# Mutating a minibinder against an FAD/NAD(P)-binding domain protein

The starting design is a 64-residue minibinder that rests a helix and a small β-sheet against an FAD/NAD(P)-binding domain-containing protein from Actinomycetota. All structures described here, and the effects of all mutations, are computed predictions rather than measurements.

Target sequence, possibly one domain of the protein: MAKIPTHDVIIVGGGAAGLSAGLVLARAQADVLIIDSGHPRNAPAHQMHGFLSRDGMDPKGFLEAGRREFVSYNGAIIHSTVSQAAGQAGSFRLTLDDGSAETTRAILVATGLSDDLSLVPGMHERWGTLVHHCPYCHGYEVSSQRISVIGGQAREMSIKQAGLLRRYSDAVTFVTNDIQLEQAERNRLEAIGVRIIEGLVTHLNGAFGTLTSIALSDGSVVDSDAVFIAPTQHPHDTLLRALGCSVSDVSGLVTTDGFGQTSVPGVWAAGNVVSPTAQVITAAGAGGASAIAINGWLLHHDIDAAVAARN

Starting binder sequence: MEEITREEFQELISDPRNEKARRYFERYGSKGARYIFEIERENGQEFLRFSNIDTGNSLEVRLE

Structure prediction before any mutation:
Amino acid sequence: MAKIPTHDVIIVGGGAAGLSAGLVLARAQADVLIIDSGHPRNAPAHQMHGFLSRDGMDPKGFLEAGRREFVSYNGAIIHSTVSQAAGQAGSFRLTLDDGSAETTRAILVATGLSDDLSLVPGMHERWGTLVHHCPYCHGYEVSSQRISVIGGQAREMSIKQAGLLRRYSDAVTFVTNDIQLEQAERNRLEAIGVRIIEGLVTHLNGAFGTLTSIALSDGSVVDSDAVFIAPTQHPHDTLLRALGCSVSDVSGLVTTDGFGQTSVPGVWAAGNVVSPTAQVITAAGAGGASAIAINGWLLHHDIDAAVAARN
Amino acid sequence: MEEITREEFQELISDPRNEKARRYFERYGSKGARYIFEIERENGQEFLRFSNIDTGNSLEVRLE
Repeated sequence: MAKIPTHDVIIVGGGAAGLSAGLVLARAQADVLIIDSGHPRNAPAHQMHGFLSRDGMDPKGFLEAGRREFVSYNGAIIHSTVSQAAGQAGSFRLTLDDGSAETTRAILVATGLSDDLSLVPGMHERWGTLVHHCPYCHGYEVSSQRISVIGGQAREMSIKQAGLLRRYSDAVTFVTNDIQLEQAERNRLEAIGVRIIEGLVTHLNGAFGTLTSIALSDGSVVDSDAVFIAPTQHPHDTLLRALGCSVSDVSGLVTTDGFGQTSVPGVWAAGNVVSPTAQVITAAGAGGASAIAINGWLLHHDIDAAVAARN
Repeated sequence: MEEITREEFQELISDPRNEKARRYFERYGSKGARYIFEIERENGQEFLRFSNIDTGNSLEVRLE
């Protein structure tokens, strides 16, 4: 049987981090394969913000342009899911969901995360348009509106969101939902003008998918034109954990150095899989930084092999 | 992307300059599976995609 050719780098995930890394590596003349399942992080938003020179661009079009750039430098993309990864530095084997396999010297995992949107009826259908998670991404678009922040499982982020949103509107309400504020936290929010309403959220109101208010379990409502929530985030780090990458006891995230190298030689991670709060431009930057580190790692091993071959 | 026939696809990948595309098709081109073959020409470059209708998997590469 013919041997399966070994790639220099396989990148798992074709989002901003993966495509940025792929582009750098492909331009560096590495043999790079991206394997992307095509399940981006919650893609209902119609416009992205905060990416320099691409403000307002459709997120799907942004990634499509990135894929074309990567392939134009002889990168290859497989639309498929990696079900298993095993091996060691210089000789990893990745199994795809159809049973086929690829081998590679190094792996970059850029598989992102998913947000748990199951908290409140009416939230899912309004996600990205009337329900948001990032003041930096969409706070401007809801300026001067009645903005509610729903307390969520990411407690600290919920409280921070309420504070940040006061820069955008005088009418910011923090609805505690299932969290309890300490007195110091309450004092700080009230000091900057955030209204606090204690109560469990039951659903969002609005005819035809619009938004008029948040309904509470006691039967009251909170008038709202826009909602922010900090949902629980699930990094897609299964491959990293299966490869034996160390995980932080504090954050629960796979541990990386400043350039995305994990505790497992030959395995890197970048983007939301290890930085859940990273914006698209930051994830793309992390991917590029990891690519340079990977290429340096490849160079080191290629030089060692060439030196050994000269005897 | 513009759909092309299997014959047109096979002619394109038979060119020695397109060995990369041919190697991917040989590895991922299941016998008996149905495929859609597509090409796109942009900025003096050609891009080839083949998609397995039965699995939904696809691959995209640049032609030389």

The binder's third strand pairs with a target strand, with backbone hydrogen bonds from S58 to target H79 and from E60 to target I77. On the binder's second helix, Y24 and Y28 cover a largely nonpolar patch that includes target L33, A76, I78 and L96, while R27 and Y28 make polar contacts with target E102. Binder F47 lies against a target helix at R68, V71 and S72, and binder E40 and E42 form salt bridges with that arginine.

## Trial 1: E26D

E26D leaves predicted affinity about where it was. This position on the binder's second helix makes no lasting target contact with either acidic side chain, so shortening it probably matters little. The starting design remains the template, the best design so far and the basis for the next trial.

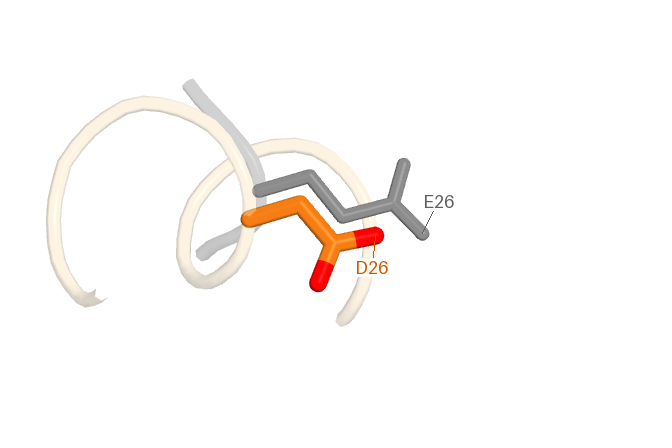
Binder mutation E26D, with the old side chain in gray and the new in orange; target residues, blue in close-ups, are too distant to appear here. These views use one predicted model apiece and draw its polar contacts as dashes; the text counts only contacts that most of the models share.

## Trial 2: R27L

With R27L, the modelled interaction is about as strong as the template's. The helix gives up its salt bridge to target E102, and leucine rests against target I4 instead. Binder V61 also loses touch with target A76. The new nonpolar contact may offset these losses, or the salt bridge may contribute little. The template keeps R27.

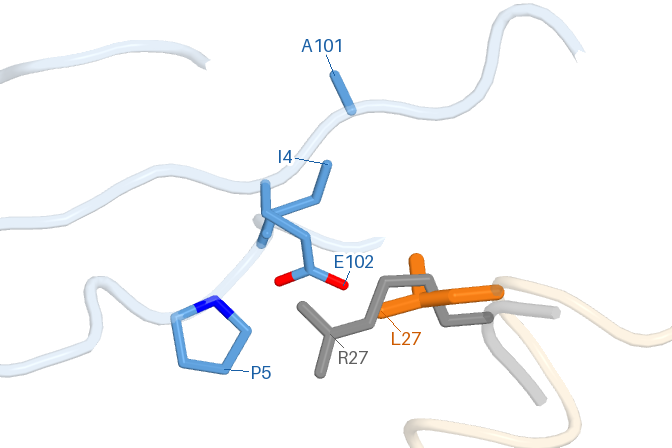
Binder mutation R27L beside target I4, P5, A101 and E102.

## Trial 3: E60D

E60D makes no appreciable difference to predicted affinity and is set aside. Shortening this third-strand side chain removes a salt bridge to target R68 and contact with target V71, but adds a hydrogen bond to target H79. The backbone pairing with target I77 survives, and the exchange of side-chain contacts appears roughly even.

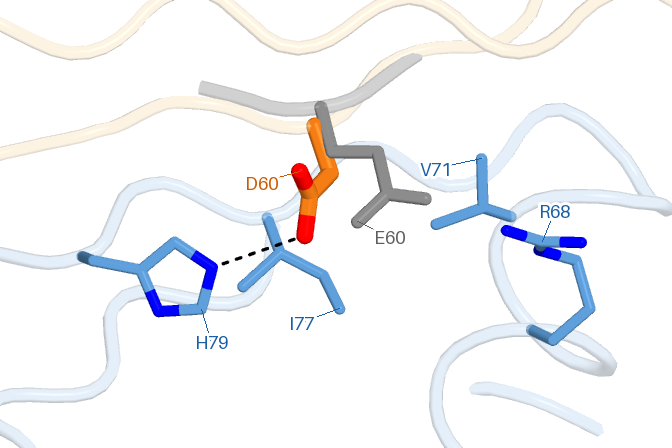
Binder mutation E60D with target R68, V71, I77 and H79.

## Trial 4: R27E and R62G

Together, R27E and R62G make the design less likely to bind, by the model. In the template, R27 pairs with target E102, while R62 on the third strand lies against target V71 and S72 and hydrogen bonds to target N74 and the S72 backbone. The mutant cannot be placed reliably, so its contacts are unknown. Glutamate might repel E102, and glycine removes a well-connected side chain, but neither can be singled out. Both mutations are dropped.

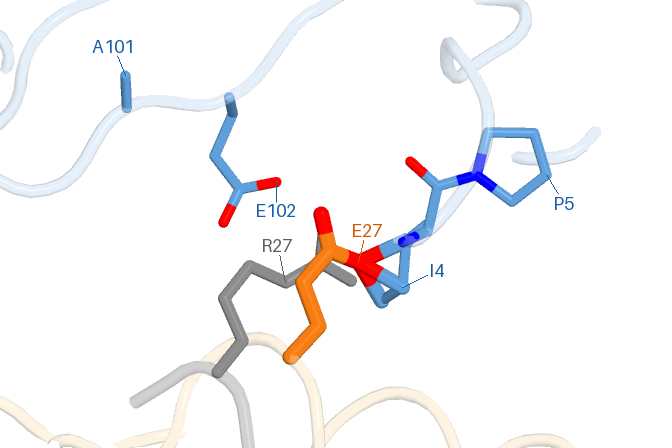
Binder mutation R27E near target I4, P5, A101 and E102.

## Trial 5: R17K and Y24F

With R17K and Y24F, predicted affinity rises. Binder position 17 sits in a loop without a persistent target contact before or after. On the helix, F24 keeps the tyrosine's contacts with target L33 and A76 but leaves target H7. Meanwhile, binder S58 and E60 settle against target H79, with E60 adding a hydrogen bond to it.

A ring without a hydroxyl plausibly suits the nonpolar patch, although the two mutations are not tested separately. Both enter the template.

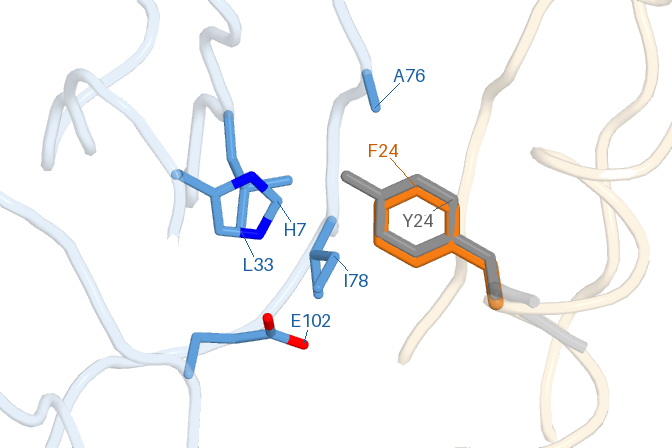
Binder mutation Y24F among target H7, L33, A76, I78 and E102.

## Trial 6: K31R and E42K

K31R and E42K leave the modelled interaction essentially unchanged, and neither is kept. Binder loop position 31 has no stable target partner as lysine or arginine in this comparison. On the first strand, E42K removes a salt bridge to target R68. That bridge seems dispensable, perhaps because exposed charge pairs gain little in competition with water.

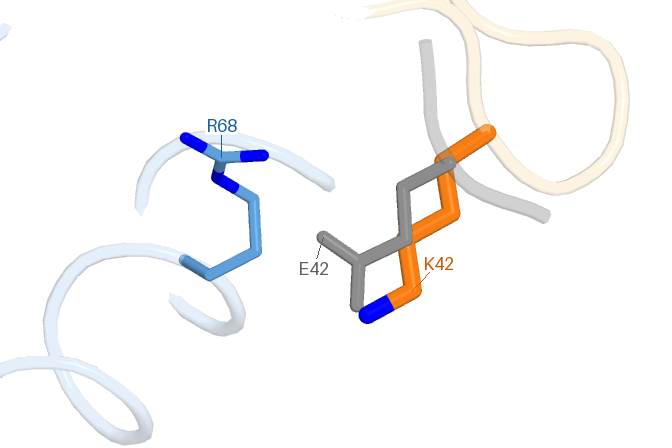
Binder mutation E42K and target R68.

## Trial 7: R23Y

R23Y makes the modelled interaction much stronger. Arginine at this position on the second helix has no consistent target contact, whereas tyrosine lies against target P5 and hydrogen bonds to target E102. Binder R27 also gains a hydrogen bond to the backbone of target A101, although binder R62 loses one to target N74.

The gain belongs to this single mutation. A likely reason is that tyrosine offers both a flat packing surface and a hydroxyl for the nearby carboxylate. Y23 joins the template.

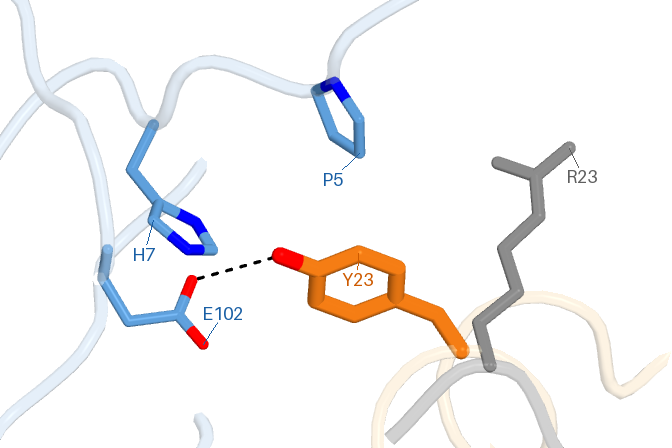
Binder mutation R23Y with target P5, H7 and E102.

## Trial 8: S30K

After S30K, predicted affinity falls. Neither serine nor lysine at this binder loop position keeps a contact with the target, so the contacts do not explain the result. The template retains S30.

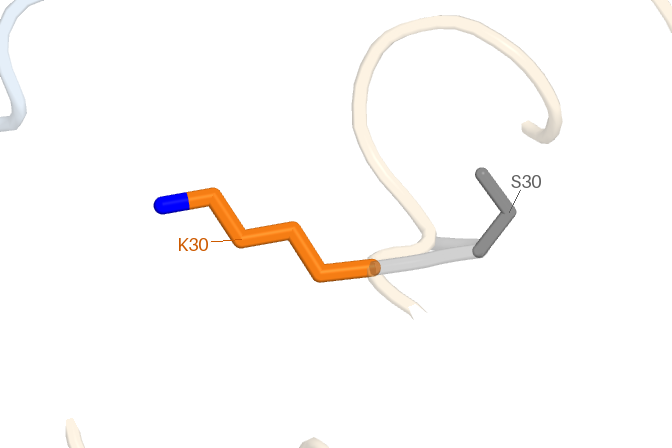
Binder mutation S30K, with no target residue near enough to be shown.

## Trial 9: Q45I and L59S

Combining Q45I with L59S weakens the modelled interaction. On the binder's second strand, isoleucine still touches target S72 but cannot make glutamine's hydrogen bond to its backbone. On the third strand, L59 sits against target I78, whereas serine only grazes target I77 and I78. Binder F24 gains contact with I78, and binder Y28 loses contact with target S100.

The cost could come from the missing hydrogen bond, from placing a polar serine beside nonpolar residues, or from both. Neither mutation is carried forward.

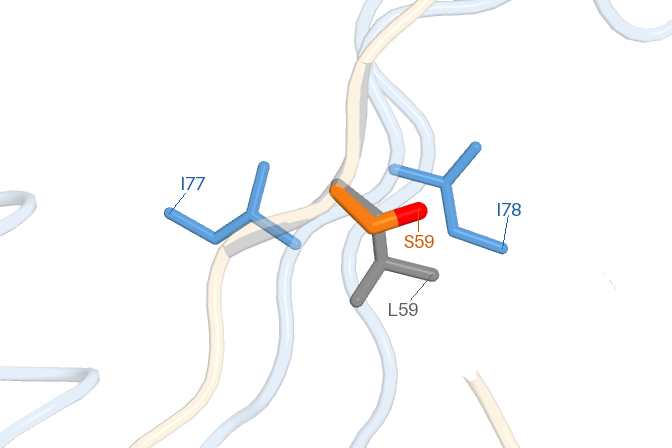
Binder mutation L59S next to target I77 and I78.

## Trial 10: N57Y and E60M

With N57Y and E60M, both on the pairing strand, predicted affinity falls sharply. Binder N57 hydrogen bonds to target S80 and D97 in the template, and tyrosine trades those bonds for packing against target I78 and S80. Methionine preserves the backbone bond to target I77 and touches target V71, but loses the glutamate's hydrogen bond and packing with target H79.

Nonpolar contact appears to be a poor substitute for these polar links, though each mutation's share of the loss is unknown. The template stays as it is.

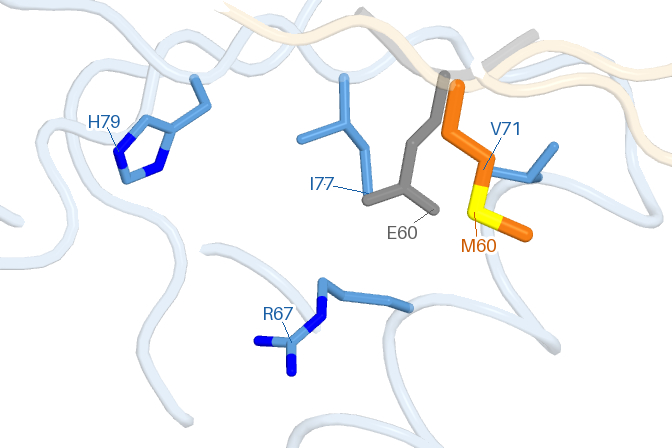
Binder mutation E60M with target R67, V71, I77 and H79.

## Trial 11: F47Y and E64Q

The design carrying F47Y and E64Q is about as likely to bind as the template, by the model. Either ring at second-strand position 47 covers target R68, V71 and S72, and either side chain at the binder's last position hydrogen bonds to target N74. Elsewhere, binder Q45 loses its contacts with S72, while binder F24 reaches target I78 and binder R62 bonds to N74. These shifts may cancel out, and the pair is not kept.

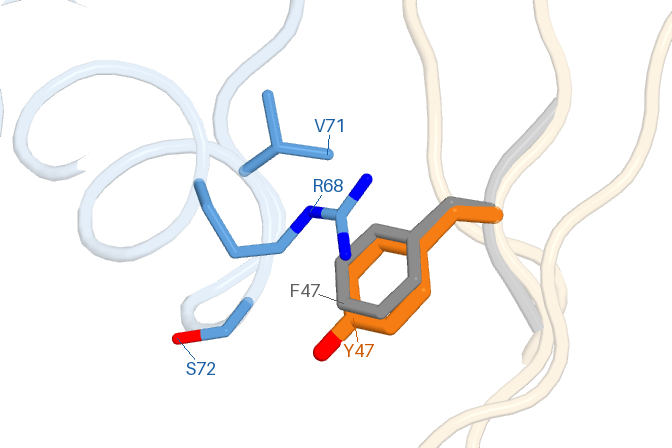
Binder mutation F47Y beside target R68, V71 and S72.

## Trial 12: L59V

L59V raises predicted affinity and becomes part of the template. Leucine contacts target I78, while the smaller valine only brushes target I77 and I78. The new contacts arise nearby, where binder F24 meets I78 and binder V61 meets target A76.

Valine may leave its neighbors room to settle. Room alone is probably insufficient, since F24 also reaches I78 in the L59S design. Unlike serine, valine is nonpolar and strongly favors β-strands, although the accompanying Q45I clouds that comparison.

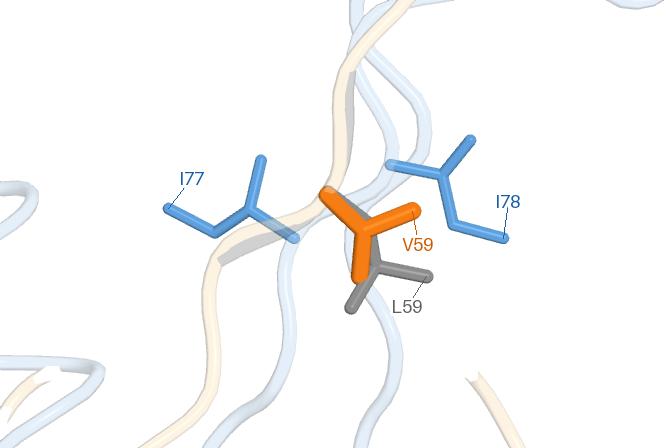
Binder mutation L59V next to target I77 and I78.

## Trial 13: Y28F

Y28F makes binding less likely, by the model. The ring still lies against target I78, L96 and S100, but its hydrogen bond and packing with target E102 disappear. Binder V61 and R62 also lose contact with target A76 and V71, respectively. Unlike the hydroxyl of the original Y24, this one has a hydrogen-bond partner on the target, which probably makes it costly to remove. The template keeps Y28.

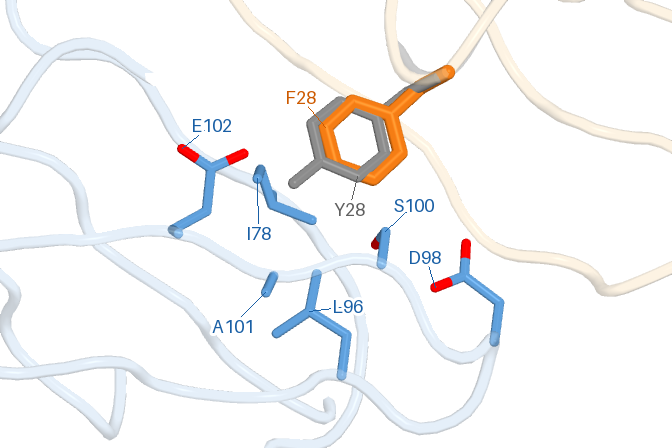
Binder mutation Y28F among target I78, L96, S100 and E102.

## Trial 14: N57D

With N57D, predicted affinity holds steady. Aspartate preserves both the hydrogen bond and the packing with target S80, although binder V61 slips away from target A76. This position seems to accept a small polar side chain with or without a negative charge. The template is unchanged.

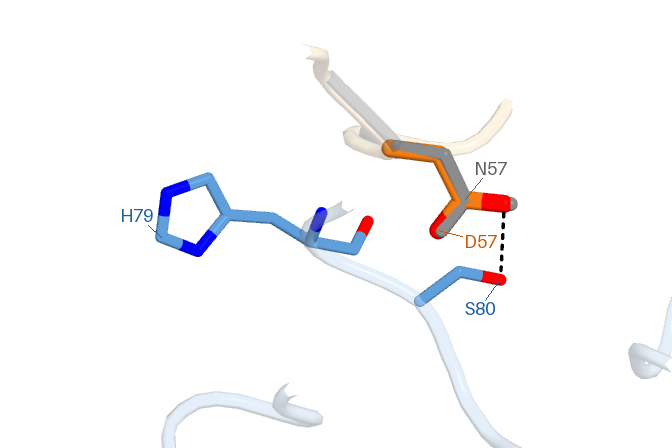
Binder mutation N57D beside target H79 and S80.

## Trial 15: E19P

E19P makes the modelled interaction far weaker and is discarded. Glutamate on the binder's second helix touches target K3, while proline has no lasting contact. The losses extend further: binder Y23 and Y28 no longer press against target E102, and binder E60 loses its hydrogen bond to target H79. Proline restricts the backbone and may shift the helix that presents both tyrosines.

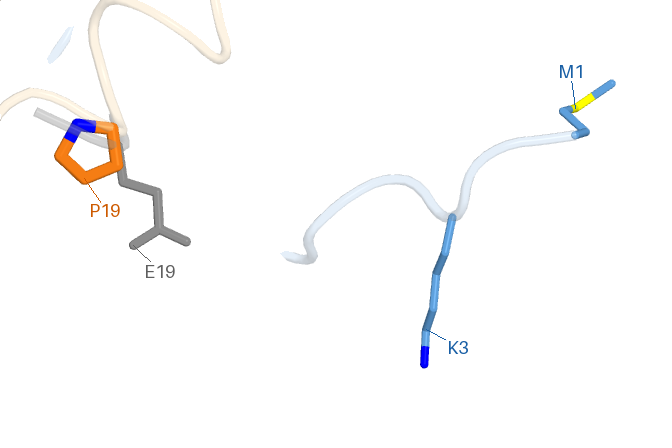
Binder mutation E19P near target M1 and K3.

## The final design: R17K, R23Y, Y24F and L59V

The best design is the template from trial 12. Its predicted affinity is far above that of the starting design, and its interface is modelled with confidence.

Final binder sequence: MEEITREEFQELISDPKNEKARYFFERYGSKGARYIFEIERENGQEFLRFSNIDTGNSVEVRLE

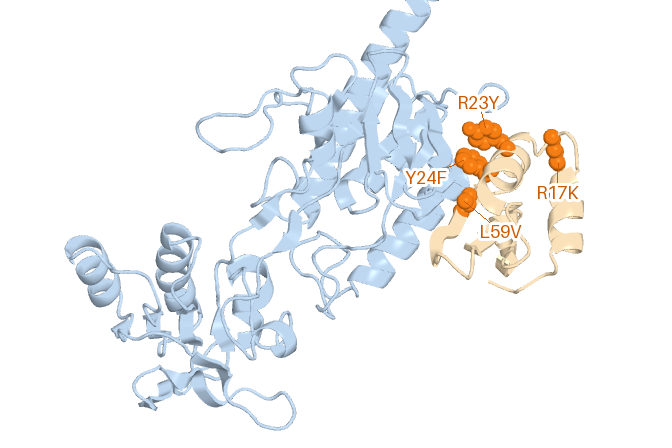
The final complex, with the target in pale blue, the binder in pale orange, and the side chains changed by R17K, R23Y, Y24F and L59V as orange spheres.

## What this target wants from a binder

The predictions favor a binder helix whose aromatic residues match their surroundings. Tyrosines at 23 and 28 hydrogen bond to target E102, and each is supported by a single-mutation trial. Phenylalanine at 24 covers target L33, A76 and I78, though its benefit is seen only together with R17K.

They also favor a binder strand paired with target I77 and H79, carrying a small polar residue at 57, a compact nonpolar valine at 59 and an acidic residue at 60. Against the target helix, an aromatic ring at binder position 47 is accompanied by Q45 and R62, which hydrogen bond to the backbone of target S72. The salt bridges from binder positions 27 and 42 each appear expendable.

The predictions disfavor proline at binder position 19, lysine at 30 and loss of the hydroxyl at 28. On the evidence of paired mutations only, they also disfavor larger, less polar residues at 57 and 60, isoleucine at 45 with serine at 59, and glutamate at 27 with glycine at 62.